Mutating a nanobody against a NIPSNAP domain

The target is a NIPSNAP domain-containing protein from Micromonosporaceae, possibly a single domain of it: MITCVVHYTIDPEQIAAFERFAREWMRLVAKHGGVHHGYFLPAEGASDKAEALFSFESLAAYERYRALFGHDPEFVAADRIRDESKCVVRYERTFMRPLLPAG

The starting binder is a nanobody (VHH) of 123 residues: QVQLQESGGGLVQAGSSLRLACAATGSIDSIWSMGWYRQAPGKQRGMVAIILNNGNANYADSVKGRFTISRDNAKNTVYLQMNSLKPEDTATYYCHAEISSRNGRTYVDAFYWGQGTQVTVSS

Predicted structure:
């Protein structure tokens, strides 16, 4: 299992659009074989930083998930929320080995 | 650290063709998507065509069958062939790209926009 840790730089004036994007993205990750651990939005500190974490069985599974972008209509719709609003300026991805609490 | 350079806009008559180009330069590890949005006065910026690194392309319904997007990976360049142009295609066309660059073990993915190129289609 591998976890993608995403560090977003967002436009604070577009937080409502970012939340709509994030809700769709969490659902789509789950639909396509991932486990989304949530989005973490500004509260105290920088107003333009957000975090998201999600896991797949492998980098190969992650690559198959990414192959749906631009083909699956639901991913296309989520991309349009992000891109038309310009709510995301950039994001940084780091792939990490999860060490999760025992189930 | 990444710049998008657009070219190919202009004034043409209805029924004509134009080809837009957008080249990405700078520190590029991979390009996840490139494509075109357009905005006419008084309207929201809307998607025209996007092509992903896997070759999948998406088109707005209003341009499907008339516009073709293609990508030259060696040049980091996307092209939009616009055939059978109509007055309603008149807009500013903006290149858009999602580009990954690598800084050590971190992938940095950013969204870039060109300055826009005007396409005007007269009747």
């Amino acid at each position: 299992m591998i976890t993608c840790v995403v560090h977003y730089t967002i436009d604070p004036e577009q937080i409502a659009a970012f939340e709509r994007f994030a809700r769709e993205w969490m659902r789509l990750v789950a639909k396509h074989g991932g486990v989304h651990h949530g989005y973490f939005l500004p509260a105290e500190g920088a107003s333009d930083k957000a975090e998201a974490l999600f896991s797949f069985e492998s980098l190969a599974a992650y690559e198959r998930y990414r192959a749906l972008f631009g083909h699956d209509p639901e991913f296309v719709a989520a991309d349009r929320i992000r891109d038309e609003s310009k709510c995301v300026v950039r994001y940084e991805r780091t792939f990490m080995r999860p060490l999760l609490p025992a189930g | 650290q990444v710049q998008l350079q657009e070219s190919g806009g202009g004034l043409v008559q209805a029924g004509s063709s134009l080809r837009l180009a957008c080249a990405a330069t700078g520190s590029i590890d991979s390009i996840w998507s490139m494509g075109w949005y357009r905005q006419a006065p008084g309207k929201q910026r809307g998607m025209v065509a996007i092509i992903l690194n896997n070759g999948n392309a998406n088109y707005a319904d209003s341009v499907k069958g008339r516009f073709t997007i293609s990508r030259d990976n060696a040049k980091n360049t996307v092209y939009l062939q616009m055939n059978s142009l109509k007055p309603e295609d008149t807009a500013t066309y903006y290149c858009h790209a999602e580009i990954s660059s690598r800084n050590g073990r971190t992938y940095v993915d950013a969204f870039y926009w060109g300055q826009g190129t005007q396409v005007t289609v007269s009747s």

The site centres on a target strand running from Val89 to Phe95, with which the binder's CDR3 pairs through backbone hydrogen bonds. CDR2 lies against the target loop from Phe69 to His71, CDR1 reaches the target's helical Arg66, and the framework meets its Asp83, Glu84 and Lys86. Numbering is sequential along each chain and follows no antibody scheme.

All structures here are computed, and every change in binding is a model's prediction for the interface, with nothing measured. At each step a script mutates the incumbent, the best design so far.

We begin with leucine 52 to arginine in CDR2, and the predicted interaction with the target is essentially unaffected. Leu52 rests against target Phe69 and Gly70. Arginine keeps Gly70 and forms a salt bridge to target Asp79, but approaches the like-charged Arg82, and binder Tyr37 and Asn58 lose hydrogen bonds. Gains and losses seem to cancel, so leucine stays.

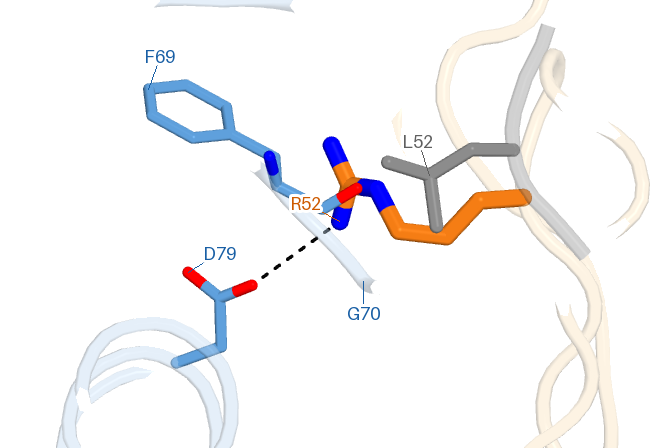
Leucine 52 to arginine, with the old side chain gray, the new one orange, and target Phe69, Gly70 and Asp79 blue. Only one of the repeated predictions is pictured each time, with dashes for its possible hydrogen bonds; the text follows the consensus of the predictions, so the two can differ.

Aspartate 109 to arginine, in CDR3, reduces predicted engagement of the target. Asp109 pairs its backbone with target Tyr91 and makes a salt bridge to target Arg93. The variant cannot be placed reliably, though a positive charge facing Arg93 is a plausible cause. The mutation is dropped.

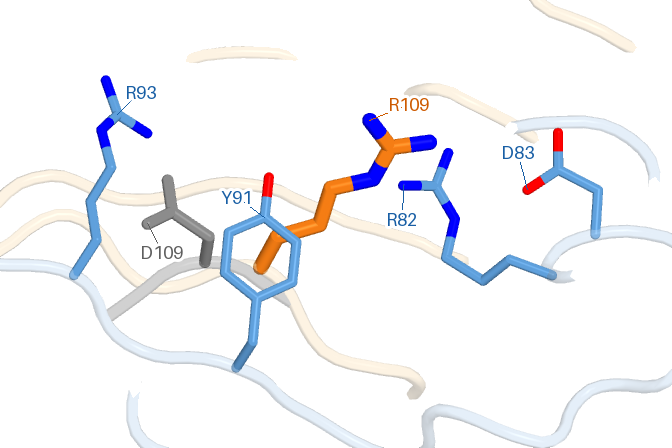
Aspartate 109 to arginine, with target Arg82, Asp83, Tyr91 and Arg93.

The sequence containing aspartate 109 to leucine and phenylalanine 111 to aspartate is predicted to bind far more loosely. Phe111 normally nestles among target Arg82, Val88 and Tyr91, so the pair removes both an aromatic contact and a salt bridge. The model finds no convincing pose, and neither mutation can be blamed alone.

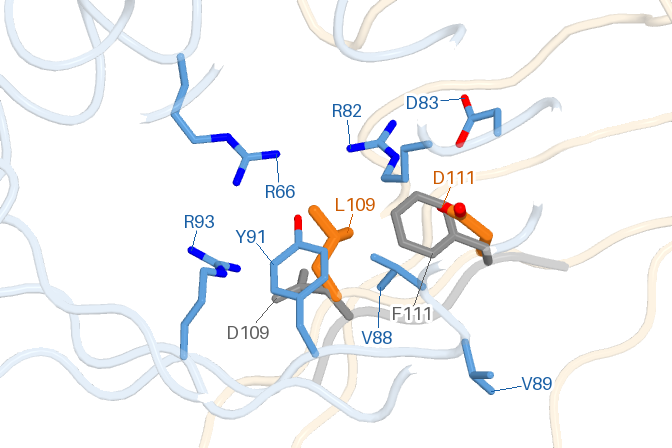
Aspartate 109 to leucine and phenylalanine 111 to aspartate, overlaid on the earlier pose near target Val88, Tyr91 and Arg93.

Relative to the incumbent, threonine 106 to arginine, tyrosine 107 to arginine and alanine 110 to leucine make a much poorer predicted binder. Thr106 touches target Glu92, Tyr107 covers Arg93 and Phe95, and Ala110 only grazes the strand. Again the pose is uncertain. More positive charge near target Arg93 may contribute, and the starting design stands.

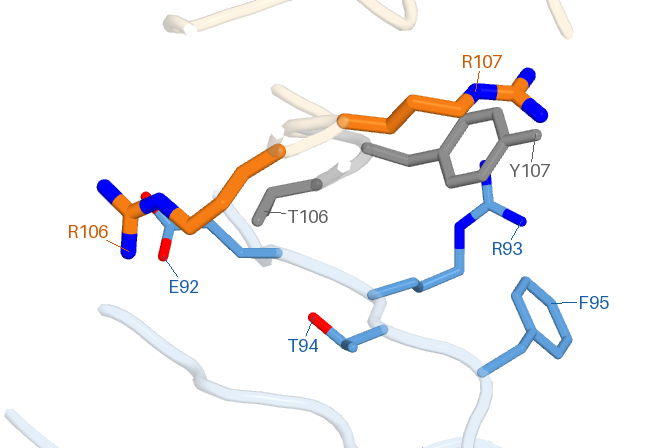
Threonine 106 and tyrosine 107 to arginine, overlaid on the earlier pose beside target Glu92, Arg93, Thr94 and Phe95.

With asparagine 56 to isoleucine in CDR2, the predicted interaction benefits. Asparagine touches only target His71, whereas isoleucine reaches Gly70 as well. A nonpolar side chain probably fits this loop better and costs less to strip of water. This becomes the incumbent.

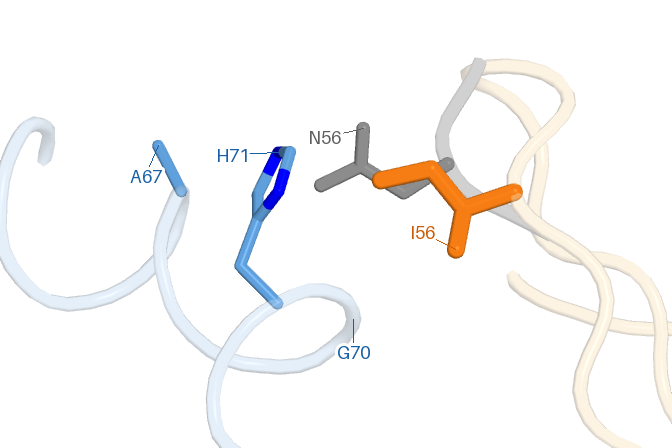
Asparagine 56 to isoleucine, with target Ala67, Gly70 and His71.

Asparagine 54 to aspartate improves predicted engagement greatly. Asn54 hardly reaches target His71, but the carboxylate, a stronger acceptor, hydrogen bonds to it. The interface also resettles: binder Asp109 gains a salt bridge to Arg66 and Thr106 meets Thr94, while Trp32 leaves Arg66 and Ile56 leaves Gly70. The gain may reflect both the new bond and this shift. Asp54 is carried forward.

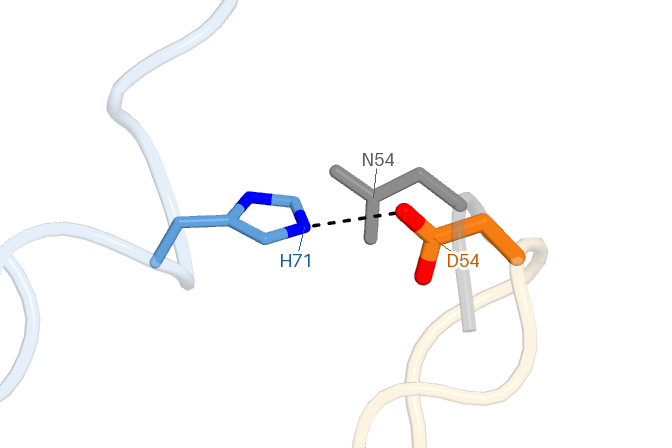
Asparagine 54 to aspartate, with target His71.

The sequence with tryptophan 32 to tyrosine in CDR1 is expected to bind much more loosely. Trp32 now lies against target Phe69, whereas tyrosine contacts Arg66 instead. Framework Tyr37 and Met47 also lose contacts with target Arg80 and Glu84, suggesting that the larger ring helps seat the whole nanobody. Tryptophan stays.

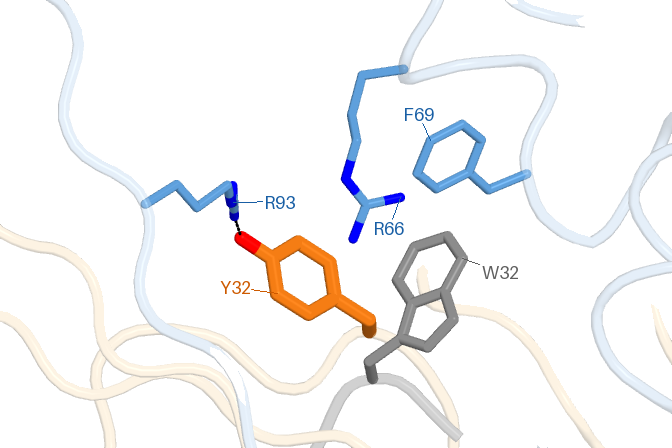
Tryptophan 32 to tyrosine, with target Arg66, Phe69 and Arg93.

Histidine 96 to arginine together with serine 100 to glutamate makes a better predicted binder. Arg96 adds a salt bridge to target Asp83, which histidine merely touches, although it sits near the like-charged Arg82. Glu100 bridges to target Arg66, where serine has no lasting contact. Either could account for the gain, and both enter the incumbent.

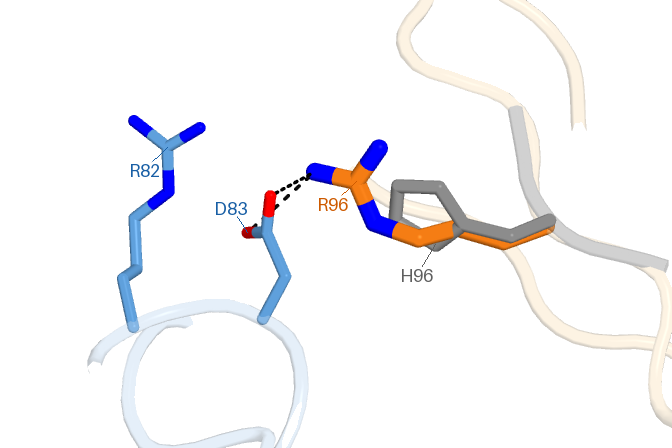
Histidine 96 to arginine, with target Arg82 and Asp83.

With aspartate 54 to tryptophan, arginine 96 to lysine and phenylalanine 111 to asparagine, the predicted interaction suffers badly. These mutations remove the carboxylate bonded to target His71, alter the partner of Asp83 and take away the ring beside Val88 and Tyr91. No dependable pose emerges to tell their effects apart, and all are discarded.

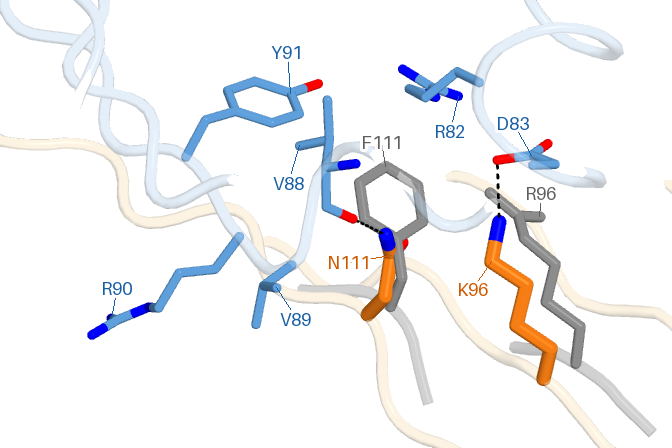
Phenylalanine 111 to asparagine and arginine 96 to lysine, with target Arg82, Asp83, Val88 and Tyr91.

Valine 108 to threonine leaves predicted engagement comparable to the incumbent's. The two side chains have nearly the same shape and both lean on target Glu92, so the hydroxyl appears to make little difference. Valine is retained.

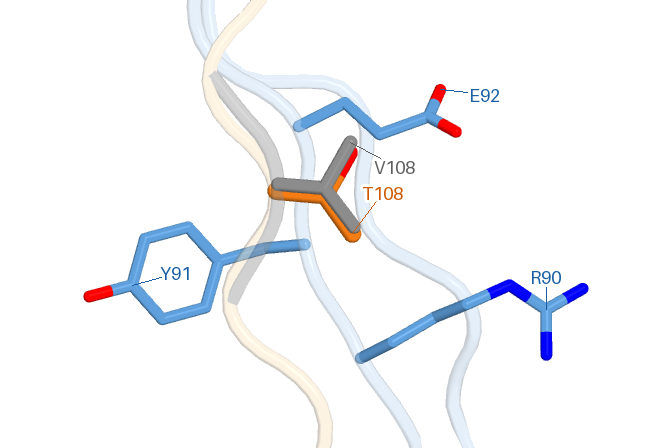
Valine 108 to threonine, with target Arg90, Tyr91 and Glu92.

The sequence carrying glutamate 100 to tryptophan is predicted to bind far less tightly. The indole still reaches target Arg66, but the salt bridge is gone. Stacking on this arginine seems a poor substitute for pairing with its charge, and Glu100 remains.

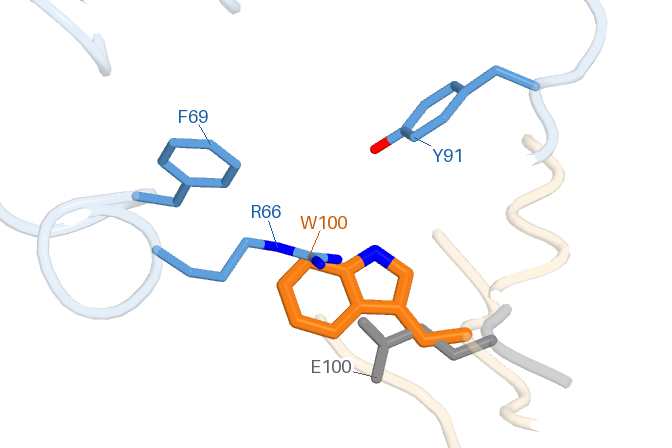
Glutamate 100 to tryptophan, with target Arg66, Phe69 and Tyr91.

Relative to the incumbent, phenylalanine 111 to histidine makes a poorer predicted binder. Histidine keeps the backbone pairing with target Val89 and adds a hydrogen bond to the backbone of Val88, but loses contact with Arg90 and Tyr91. The new bond apparently cannot repay the loss of a larger, more hydrophobic ring, so phenylalanine stays.

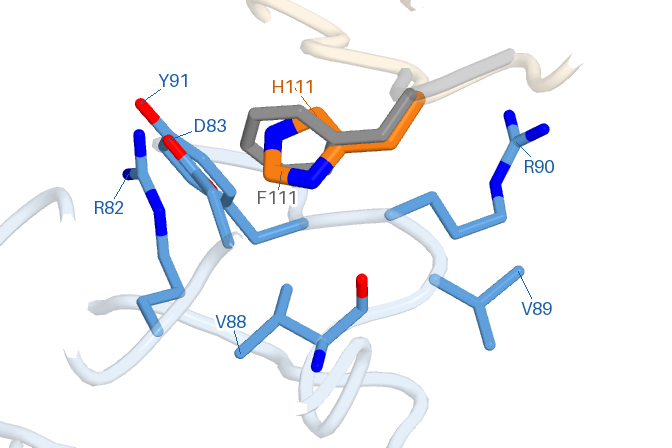
Phenylalanine 111 to histidine, with target Arg82, Val88, Val89, Arg90 and Tyr91.

With isoleucine 56 to leucine, arginine 96 to glutamate and alanine 110 to threonine, the predicted interaction benefits. Leu56 keeps the contact with target His71, and Thr110 settles against target Arg90, which alanine scarcely reaches. Glu96 gives up the salt bridge to target Asp83 and now faces it with like charge, although the repulsion from Arg82 disappears. The contacts do not establish which mutation helps, but that bridge looks dispensable. All three join the incumbent.

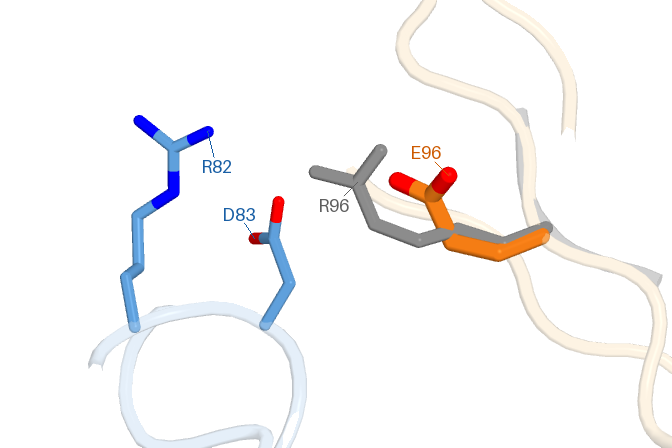
Arginine 96 to glutamate, with target Arg82 and Asp83.

Phenylalanine 111 to valine sharply reduces predicted engagement. The backbone bond to target Val89 survives, but the side-chain contacts with Arg82, Val88 and Tyr91 all vanish. Valine is presumably too short to fill the space, and it is not kept.

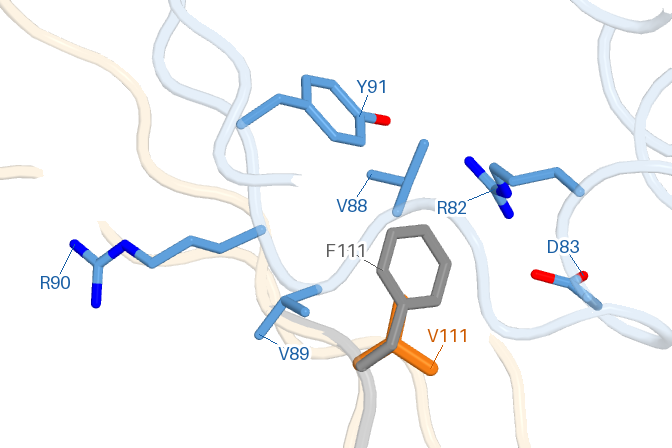
Phenylalanine 111 to valine, with target Arg82, Val88, Val89 and Tyr91.

The sequence containing aspartate 109 to asparagine is predicted to bind about as tightly as the incumbent. The amide stays against target Tyr91 but loses the salt bridges to Arg66 and Arg93. Binder Glu100 picks up Arg93, which may compensate. Charge at 109 therefore seems optional here, though aspartate stays.

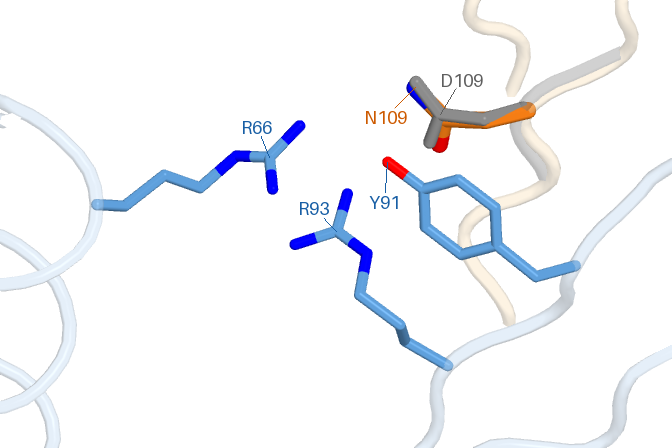
Aspartate 109 to asparagine, with target Arg66, Tyr91 and Arg93.

Asparagine 58 to valine, arginine 105 to proline and aspartate 109 to asparagine together give a poorer predicted binder. Valine loses the hydrogen bond to the backbone of target Gly70 and draws away from Val76. Residue 105 only brushes target Arg93 in either form, though proline could constrain the loop. Since Asn109 alone is neutral, suspicion falls on the other two or on the combination. None is adopted.

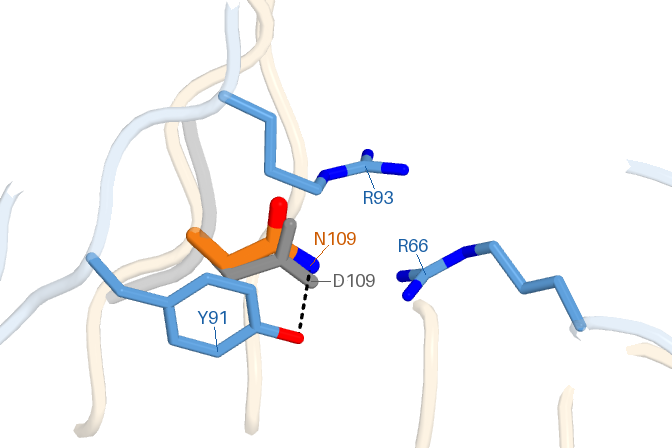
Aspartate 109 to asparagine in the triple mutant, with target Arg66, Tyr91 and Arg93.

With tyrosine 107 to serine, the predicted interaction suffers. Serine preserves the backbone pairing with target Arg93 and adds a hydrogen bond to it, but no longer covers Arg93 and Phe95. Binder Asp109 also loses its bridge to Arg66. The ring's broad surface seems worth more than the extra bond, so tyrosine remains.

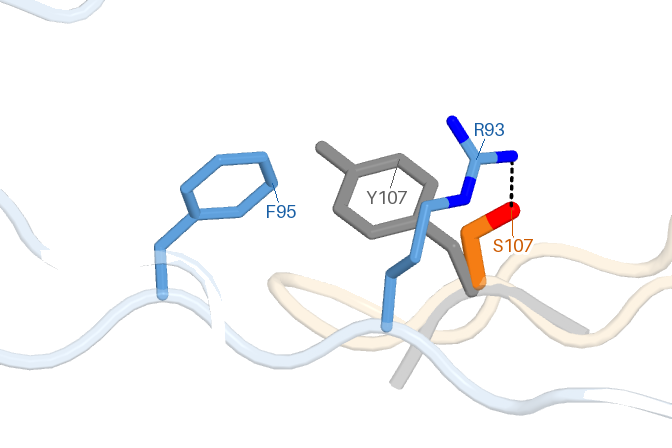
Tyrosine 107 to serine, with target Arg93 and Phe95.

Predicted engagement falls steeply with leucine 52 to glutamate, threonine 110 to asparagine and phenylalanine 111 to leucine. Glu52 still touches target Gly70, Asn110 trades surface contact with Arg90 for a hydrogen bond, and Leu111 holds Arg82 and Val88 but misses Tyr91. That last loss echoes histidine and valine at 111, though it is not isolated here. The incumbent stands.

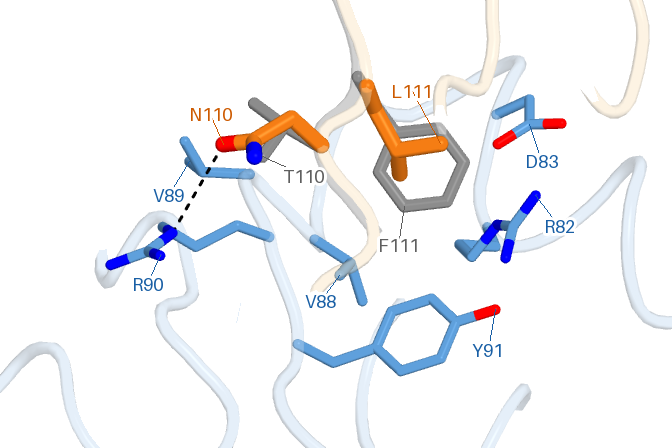
Phenylalanine 111 to leucine and threonine 110 to asparagine, with target Arg82, Val88, Arg90 and Tyr91.

The sequence with aspartate 109 to isoleucine is expected to bind far more loosely. Isoleucine keeps the contacts with target Tyr91 but loses the bridges to Arg66 and Arg93, and binder Tyr107 slips off Phe95. Asparagine loses the same bridges without penalty, so the likelier trouble is a branched, nonpolar group beside these arginines. Aspartate is kept.

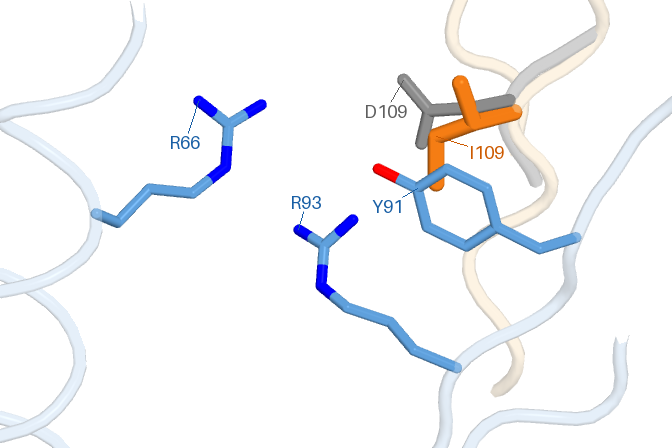
Aspartate 109 to isoleucine, with target Arg66, Tyr91 and Arg93.

The best design overall is the incumbent from step 13, which differs from the start by Asp54, Leu56, Glu96, Glu100 and Thr110. Its interface is modelled with confidence, and it is predicted to bind far better than the starting nanobody.

Its sequence is: QVQLQESGGGLVQAGSSLRLACAATGSIDSIWSMGWYRQAPGKQRGMVAIILNDGLANYADSVKGRFTISRDNAKNTVYLQMNSLKPEDTATYYCEAEIESRNGRTYVDTFYWGQGTQVTVSS

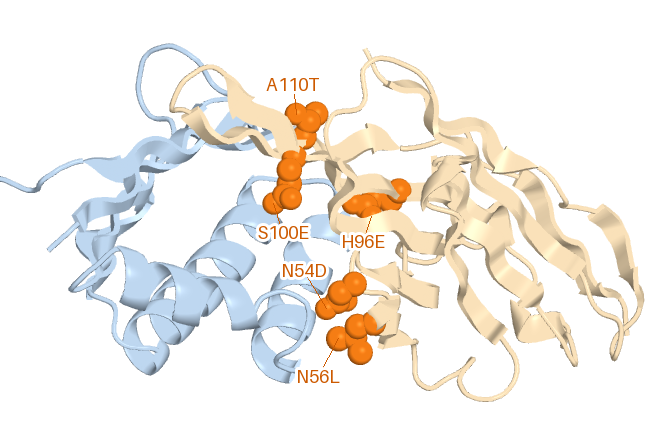
The final complex, with the target pale blue, the binder pale orange and the side chains that differ from the start as orange spheres.

Against this target, the predictions favor a CDR3 that pairs with the strand at Val89, Tyr91 and Arg93 and covers it with aromatic rings. They prefer phenylalanine at binder position 111, among target Arg82, Val88 and Tyr91, and tyrosine at 107, over Arg93 and Phe95. Near target Arg66 and Arg93 they favor glutamate at binder position 100 and a small polar residue, aspartate or asparagine, at 109. For the target's Phe69 to His71 loop, they favor tryptophan at 32, aspartate at 54 and an aliphatic side chain at 56, with Asn58 probably worth keeping. Binder positions 52, 96 and 108 appear more forgiving. The changes to avoid, on these predictions, are shrinking the rings at 32, 107 or 111, replacing Glu100 with a bulky aromatic, and putting positive charge or a branched hydrophobic side chain at 109.